A binder for this site on the acetoacetate metabolism regulator, a two-component response regulator from Gammaproteobacteria, faced a mixed surface. Nonpolar side chains lay among charged residues and exposed backbone groups, and covering a polar group costs energy unless its bonds to water are replaced.

Target sequence: MMDICKDTAKIALSQASVLISGESGTGKELIARAIHYNSRRAKGPFIKVNCAALPESLLESELFGHEKGAFTGAQTLRQGLFERANEGTLLLDEIGEMPLVLQAKLLRILQEREFERIGGHQTIKVDIRIIAATNRDLQAW

Starting minibinder of 87 residues: RVEELRELVERLRNASLEEFESIFEEAVNLLEEIVEELEEEEGEEAEELERRAREYAFRMIPLFFQYEALKQGLGVSPHNPGGILHV

Predicted complex (target, then binder):
Amino acid sequence: MMDICKDTAKIALSQASVLISGESGTGKELIARAIHYNSRRAKGPFIKVNCAALPESLLESELFGHEKGAFTGAQTLRQGLFERANEGTLLLDEIGEMPLVLQAKLLRILQEREFERIGGHQTIKVDIRIIAATNRDLQAW
Amino acid sequence: RVEELRELVERLRNASLEEFESIFEEAVNLLEEIVEELEEEEGEEAEELERRAREYAFRMIPLFFQYEALKQGLGVSPHNPGGILHV
Repeated sequence: MMDICKDTAKIALSQASVLISGESGTGKELIARAIHYNSRRAKGPFIKVNCAALPESLLESELFGHEKGAFTGAQTLRQGLFERANEGTLLLDEIGEMPLVLQAKLLRILQEREFERIGGHQTIKVDIRIIAATNRDLQAW
Repeated sequence: RVEELRELVERLRNASLEEFESIFEEAVNLLEEIVEELEEEEGEEAEELERRAREYAFRMIPLFFQYEALKQGLGVSPHNPGGILHV
């Protein structure tokens, strides 16, 4: 417990992405919130998404948004969670449940800090801090 | 192609800070190609290849976070790598 608090405080002062691992119910969201509210982004948005809670297509639309006409039923432009978390923090809970195609898109965002909405060609640049959470055993890996 | 992705991820795990970005770019490019190929395939073999590719893609995430932490001067230890918190 004390080591987690010390590490949390140290990480909160940086701008680096954070991965929180631990079993379900171990307080990962509370730690993510502590990082955000003790960081330089504390006044920015804190947005959480559970990667296991939505089917792939809904998760994609939530994360990346879509242009008008991107698919049947896309009647208006929708701003995704990556855009809405700009200048703040995005918590990707249960990131190990993210479908393959979305993991590939996430890796590109981590690298380039930009993306395109579904059906769009405009490059959208973002300044967000990503916190990911998983119950996967990373050390066995 | 999925075996090639596994090899790139292993190279990432062992990469220096100077090498990391180029290897990561190569791995993401390959992953994007694999995703496109698997969209056209069906059956138990395609599902197994997708499961393996997803596992390797997932492994790239903590490697990138660790790399970012090292670039920003966050210390790492054998028990608590930078950018990764164990609860």

All structures and binding outcomes here were predicted, and none was measured. Each mutant was built on and compared with the template, meaning the best design up to that point.

## Mutant 1: F64W

F64W enlarged the binder's Phe64, which rested in helix 3 against target Leu110 and Gln111. The mutant's affinity was estimated to be close to that of the template. Tryptophan met the same two residues, suggesting room for a larger ring but little reward for it alone.

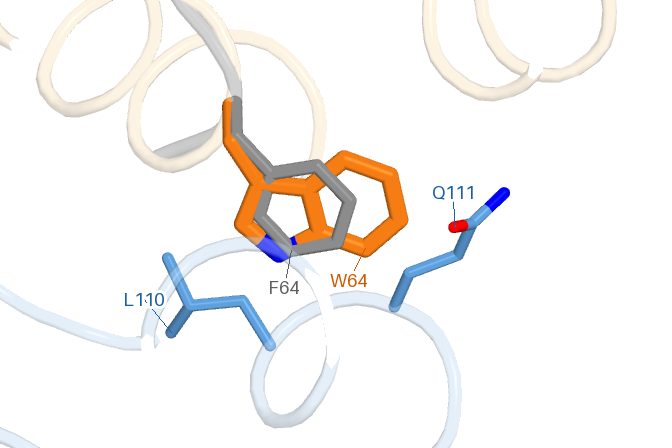
F64W beside target Leu110 and Gln111, with the old side chain gray, the new one orange and target residues blue. Dashes in these pictures mark polar contacts in a single prediction; the discussion ignores those that don't recur across predictions.

## Mutant 2: R54K

In helix 3, the binder's Arg54 hydrogen-bonded to the backbone of target Gly96, Glu97 and Met98. With R54K, predicted binding held steady. Lysine kept only a contact with target Leu100, so those hydrogen bonds appeared dispensable.

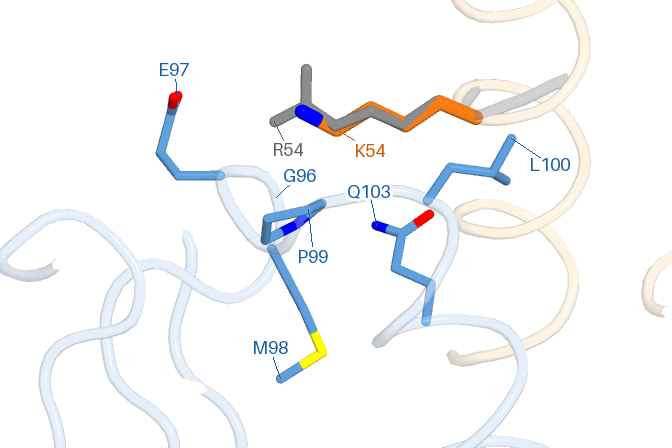
R54K with target Gly96 through Leu100.

## Mutant 3: E25P/E68N/G75R

The binder's Glu25 (helix 2) and Glu68 (helix 3) formed salt bridges with target Arg108 and Arg113, respectively, while loop residue Gly75 had no stable partner. With E25P/E68N/G75R engineered in, the target was expected to find the binder an unchanged partner. Both bridges disappeared, but Pro25 touched target Gln111, Asn68 kept a bond to the target's Ser17 backbone, and Arg75 grazed target Lys10. Either the bridges mattered little or new contacts offset their loss.

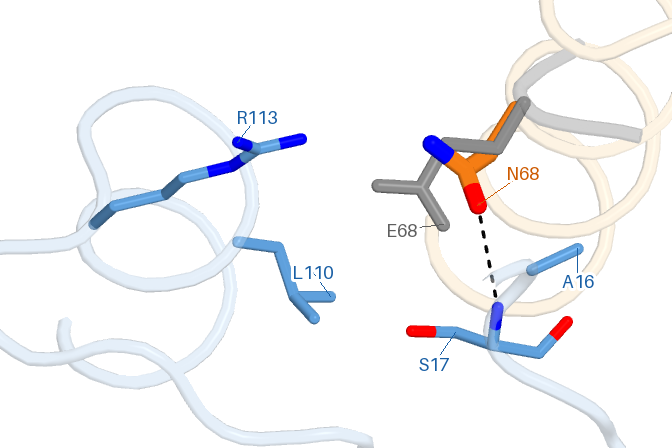
E68N near target Ser17 and Arg113.

## Mutant 4: F58M/F65W/L85S

In binder helix 3, Phe58 lay against target Ile95, Gly96 and Leu138, and Phe65 covered target Ser17 through Leu19. The binder's Leu85, in the C-terminal tail, touched target Ile11 and Ile20 and paired its backbone with target Leu19 and Ser21. The modelled grip of F58M/F65W/L85S loosened. Met58 and Trp65 retained much of the packing, whereas Ser85 had no lasting contact. Losing the leucine was a plausible cause, though no change was isolated.

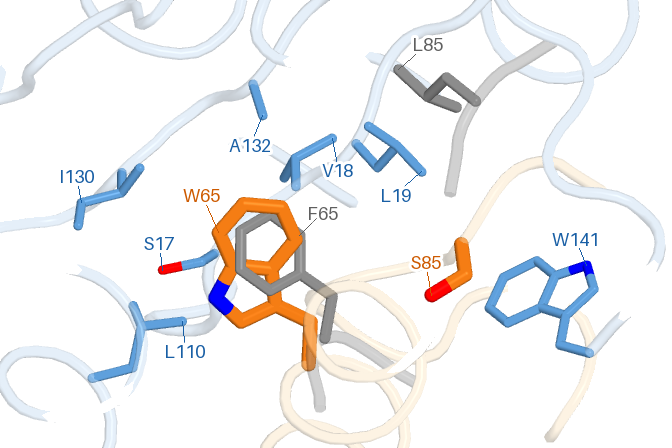
F65W and L85S with target Ser17 through Leu19, Leu110, Ile130 and Ala132.

## Mutant 5: E32Y/R54Q/F58E

These changes replaced the binder's Glu32, salt-bridged from helix 2 to target Arg108, along with Arg54 and Phe58, both beside target Gly96. The bottom line on E32Y/R54Q/F58E was poorer predicted binding. Tyr32 lay against target Arg108, Gln54 kept one bond to the target backbone, and Glu58 traded its predecessor's packing for a salt bridge to target Arg136. Target Arg108 also lost its bridge to binder Glu25. One new ion pair probably could not repay these combined losses.

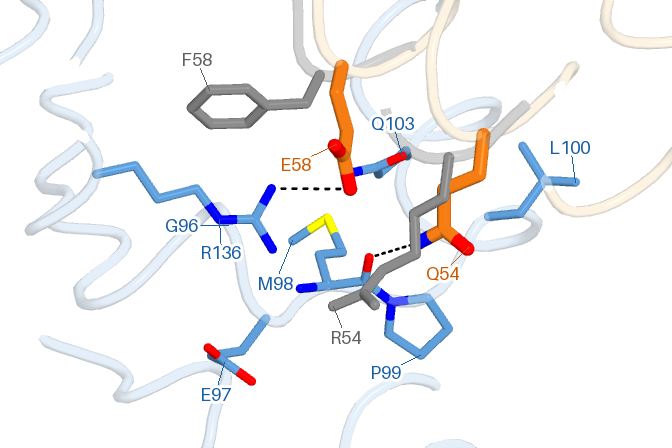
R54Q and F58E with target Gly96 through Leu100 and Arg136.

## Mutant 6: H86I

H86I replaced the binder tail's His86, which hydrogen-bonded to target Ser21. Affinity was estimated to be near the template's. Isoleucine only brushed that serine, implying that the bond contributed little.

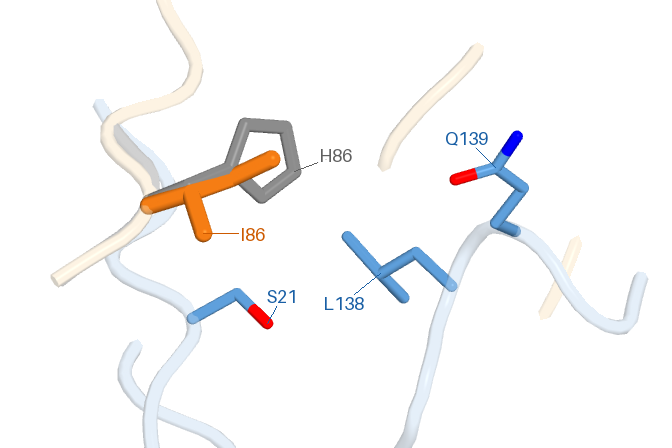
H86I near target Ser21, Leu138 and Gln139.

## Mutant 7: V28Q/I84H/L85Q

The binder's Val28 in helix 2 touched target Arg108, while Ile84 and Leu85 lay along the target strand around Leu19. With V28Q/I84H/L85Q, computed binding weakened. Gln28 gained a bond to the backbone of target Ala104, but neither new tail residue held a contact, and binder Gly83 lost its backbone bond to target Leu19. As in mutant 4, a polar residue at position 85 accompanied lost pairing, suggesting that nonpolar packing held the tail in place.

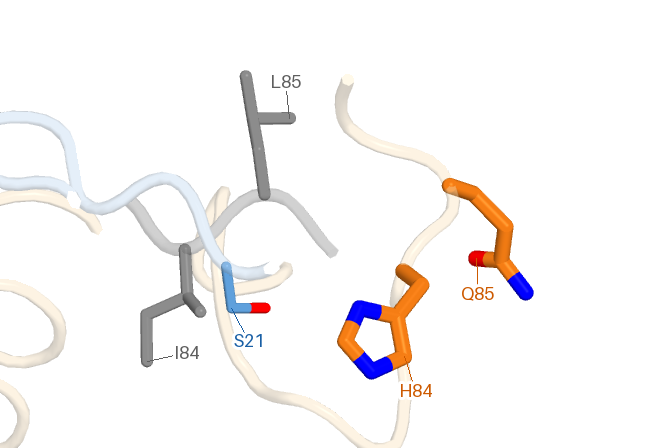
L85Q and I84H with target Ser21, the old binder laid onto the new pose.

## Mutant 8: P62V

The binder's Pro62 sat within helix 3, against target Leu19 and Trp141. Once P62V was introduced, the target was predicted to find the binder a tighter partner. Valine kept both contacts, and neighboring binder Ile61 shifted from target Ile95 to Gln103 and Leu106. Proline lacks the amide hydrogen used in helical hydrogen bonding, so valine may have let the helix seat better while remaining nonpolar. This mutant became the template.

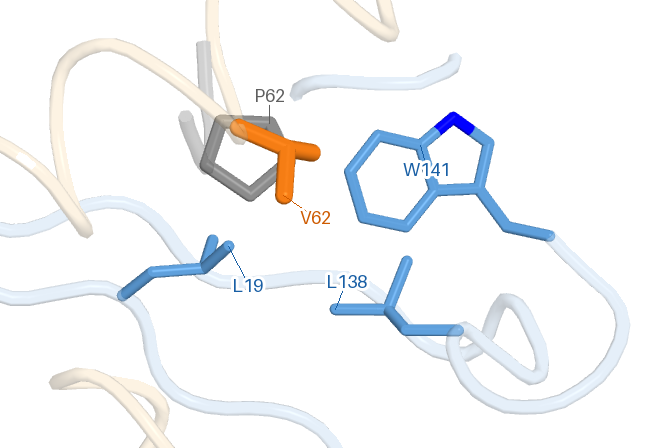
P62V with target Leu19, Leu138 and Trp141.

## Mutant 9: A57S/Q72N/L85I

In binder helix 3, Ala57 touched target Gln103 and Gln72 touched target Ala16, while the tail's Leu85 met target Ile4, Ile11 and Ile20. The predicted grip of A57S/Q72N/L85I neither tightened nor loosened. Ser57 added a hydrogen bond to target Gln103, and Asn72 kept its neighbor. Unlike serine or glutamine, isoleucine at position 85 preserved packing and backbone pairing, consistent with a need for an aliphatic side chain there.

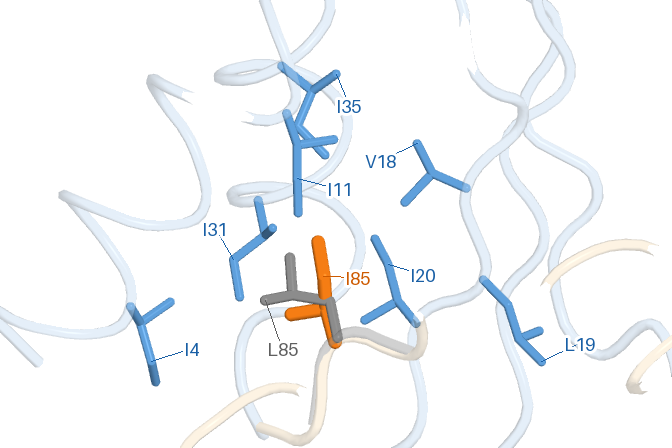
L85I among target Ile11, Val18, Ile20 and Ile31.

## Mutant 10: Q66W

The binder's Gln66 in helix 3 had no persistent contact with the target. For Q66W, the computed verdict was poorer binding. Tryptophan found no partner either, while binder Phe58 lost target Ile95 and binder His79 lost its bond to target Asp3. Contacts at position 66 itself did not explain the result.

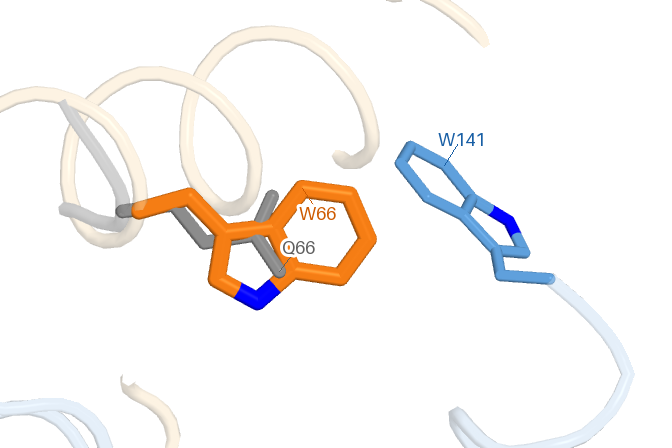
Q66W with target Trp141.

## Mutant 11: R59Q

R59Q removed the charge of binder Arg59, which leaned from helix 3 onto target Trp141. The estimated affinity stayed close to the template's. Glutamine touched the same ring, so a positive charge seemed unnecessary there.

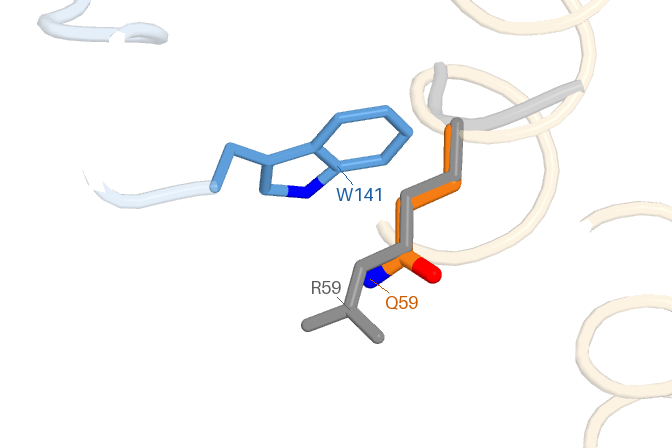
R59Q beside target Trp141.

## Mutant 12: A57R/F65G/A69G

Along binder helix 3, Ala57 touched target Gln103, Phe65 covered target Ser17 through Leu19 and Ala132, and Ala69 grazed target Ala16. With A57R/F65G/A69G, predicted binding weakened sharply. The complex could not be modelled reliably, leaving the new contacts unknown. Crowding by arginine, loss of the aromatic ring and destabilization of the helix by two glycines were all possible causes.

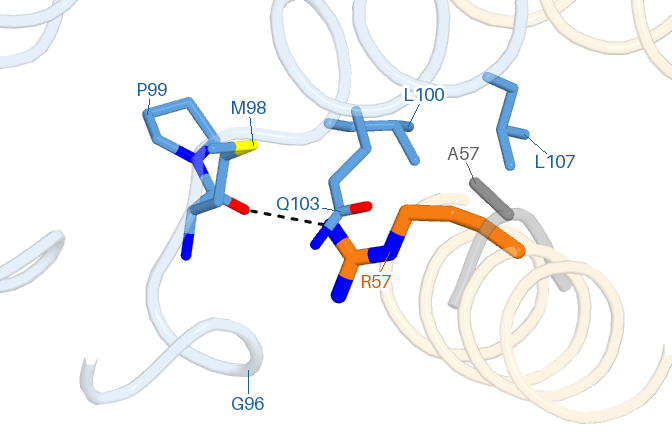
A57R with target Leu100, Gln103 and Leu107.

## Mutant 13: H79Y

The binder's loop residue His79 touched and hydrogen-bonded to target Asp3. Carrying H79Y, the binder was expected to be much the same partner for the target. Tyrosine kept the contact without the bond, which was therefore probably worth little.

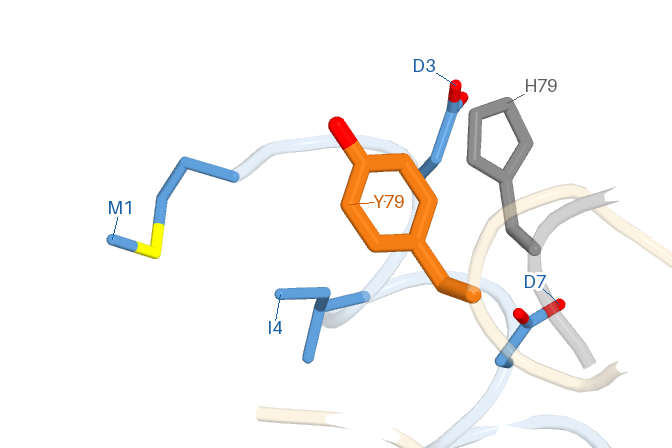
H79Y near target Asp3, Ile4 and Asp7.

## Mutant 14: E50K/L63P/E68K

In binder helix 3, Glu50 touched target Leu100, Leu63 touched target Trp141, and Glu68 bonded to target Ser17 and Arg113. The modelled grip of E50K/L63P/E68K loosened greatly. Lys50 kept its contact, Pro63 had none, and Lys68 lost the polar bonds while placing a positive charge near target Arg113. Since the bridge had been lost without penalty in mutant 3, repulsion, the lost serine bonds or a proline-distorted helix seemed likelier causes.

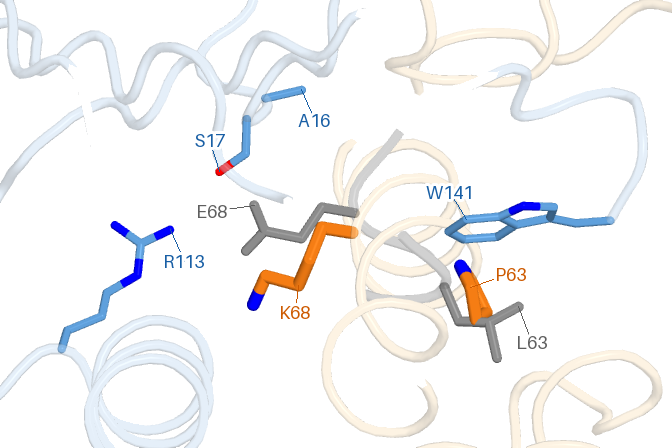
E68K and L63P with target Ser17, Arg113 and Trp141.

## Mutant 15: A57S

A57S alone added a hydroxyl to binder Ala57, which faced target Gln103. The net prediction was that binding was unaffected. Serine hydrogen-bonded to that glutamine, a gain perhaps cancelled by the cost of stripping water from the hydroxyl.

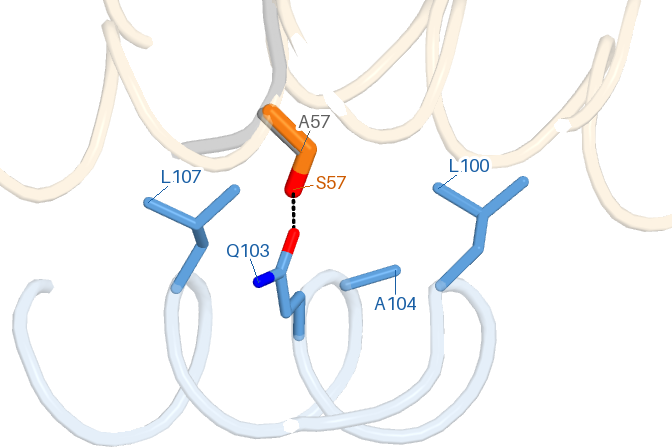
A57S beside target Leu100, Gln103 and Leu107.

## Mutant 16: H79N

H79N put a smaller polar residue in place of binder His79, the partner of target Asp3. Affinity was estimated to be similar to the template's. Asparagine only skimmed target Asp3, Ile4 and Asp7, again suggesting a permissive loop position.

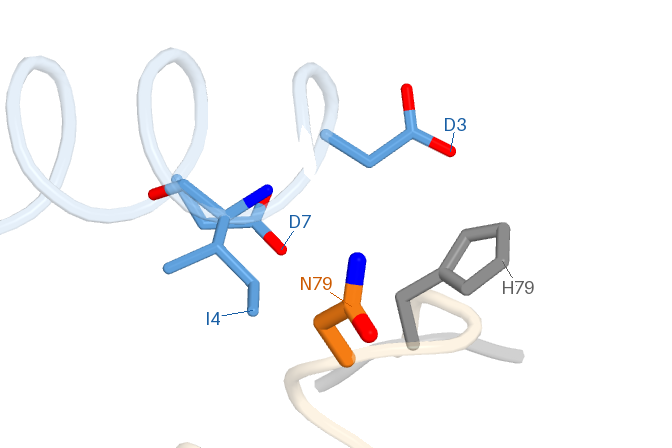
H79N near target Asp3, Ile4 and Asp7.

## Mutant 17: R59Q/F64W/P81Q

The binder's Arg59 touched target Trp141, its Phe64 touched target Leu110 and Gln111, and its loop residue Pro81 had no regular partner. With R59Q/F64W/P81Q built in, the target was predicted to find the binder a tighter partner. Gln59 and Trp64 kept the existing contacts, Gln81 grazed target Gln139, and binder His86 settled against target Leu138. R59Q and F64W had each been neutral alone, the latter on the starting design. A loop rearrangement may have helped, but P81Q was never tested alone, so a joint effect remained possible. All three changes were carried forward.

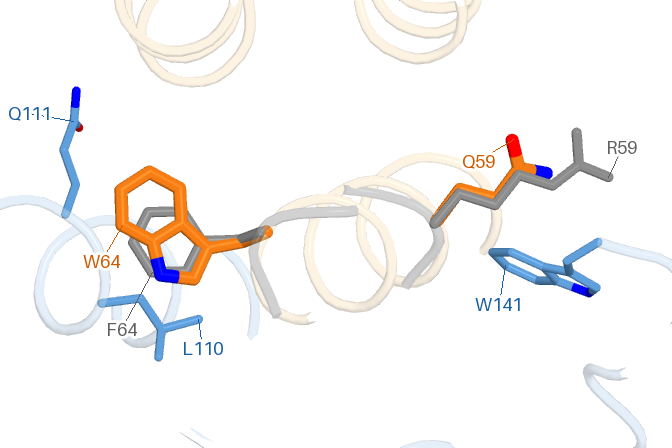
F64W and R59Q with target Leu110, Gln111 and Trp141.

## Mutant 18: A57S

In the new template, binder Ala57 still rested on target Gln103. The computed grip of the A57S mutant was neither tighter nor looser. Serine again formed its hydrogen bond with no evident net benefit, and alanine was retained.

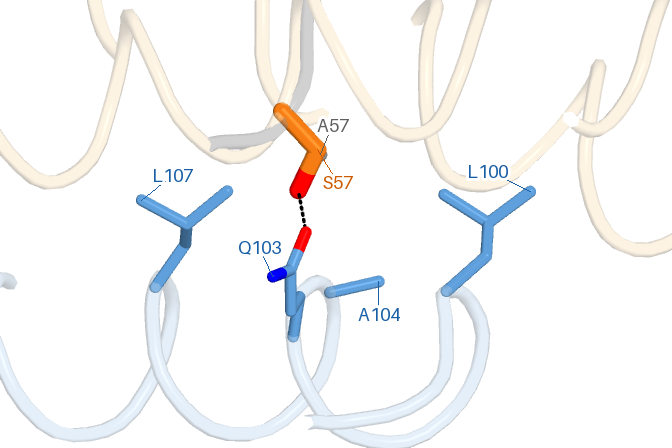
A57S with target Leu100, Gln103, Ala104 and Leu107.

## What the predictions favored

The best design was mutant 17, which carried R59Q/P62V/F64W/P81Q relative to the starting binder and was predicted to bind better, with a confidently modelled interface.

Final sequence: RVEELRELVERLRNASLEEFESIFEEAVNLLEEIVEELEEEEGEEAEELERRAREYAFQMIVLWFQYEALKQGLGVSPHNQGGILHV

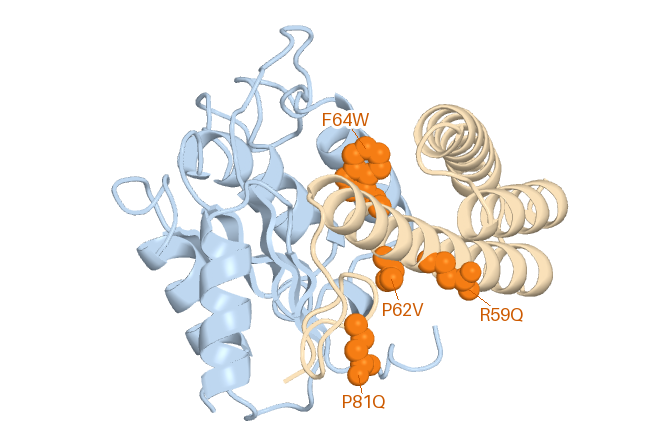
The final complex, with the target pale blue, the binder pale orange and side chains that differ from the start as orange spheres.

The predictions favored a nonpolar face on binder helix 3: Phe58 against target Ile95 and Leu138, Ile61 against target Leu106 and Leu107, valine rather than proline at position 62, an aromatic ring at 64, and Phe65 over the target strand at Leu19. In the tail, they favored leucine or isoleucine at 85, beside Ile84, with the backbone paired to target Leu19 and Ser21. Around this core, acidic helix 2 residues faced target Arg108, and glutamate or asparagine at binder position 68 bonded to target Ser17.

Binder positions 59, 79 and 86 tolerated substitution, 54 accepted lysine, and 57 accepted alanine or serine. The predictions disfavored tryptophan at 66. On the less certain evidence of combined changes, they also argued against polar residues at 84 and 85, glutamate at 58, arginine at 57, lysine at 68, and new glycines or prolines in helix 3.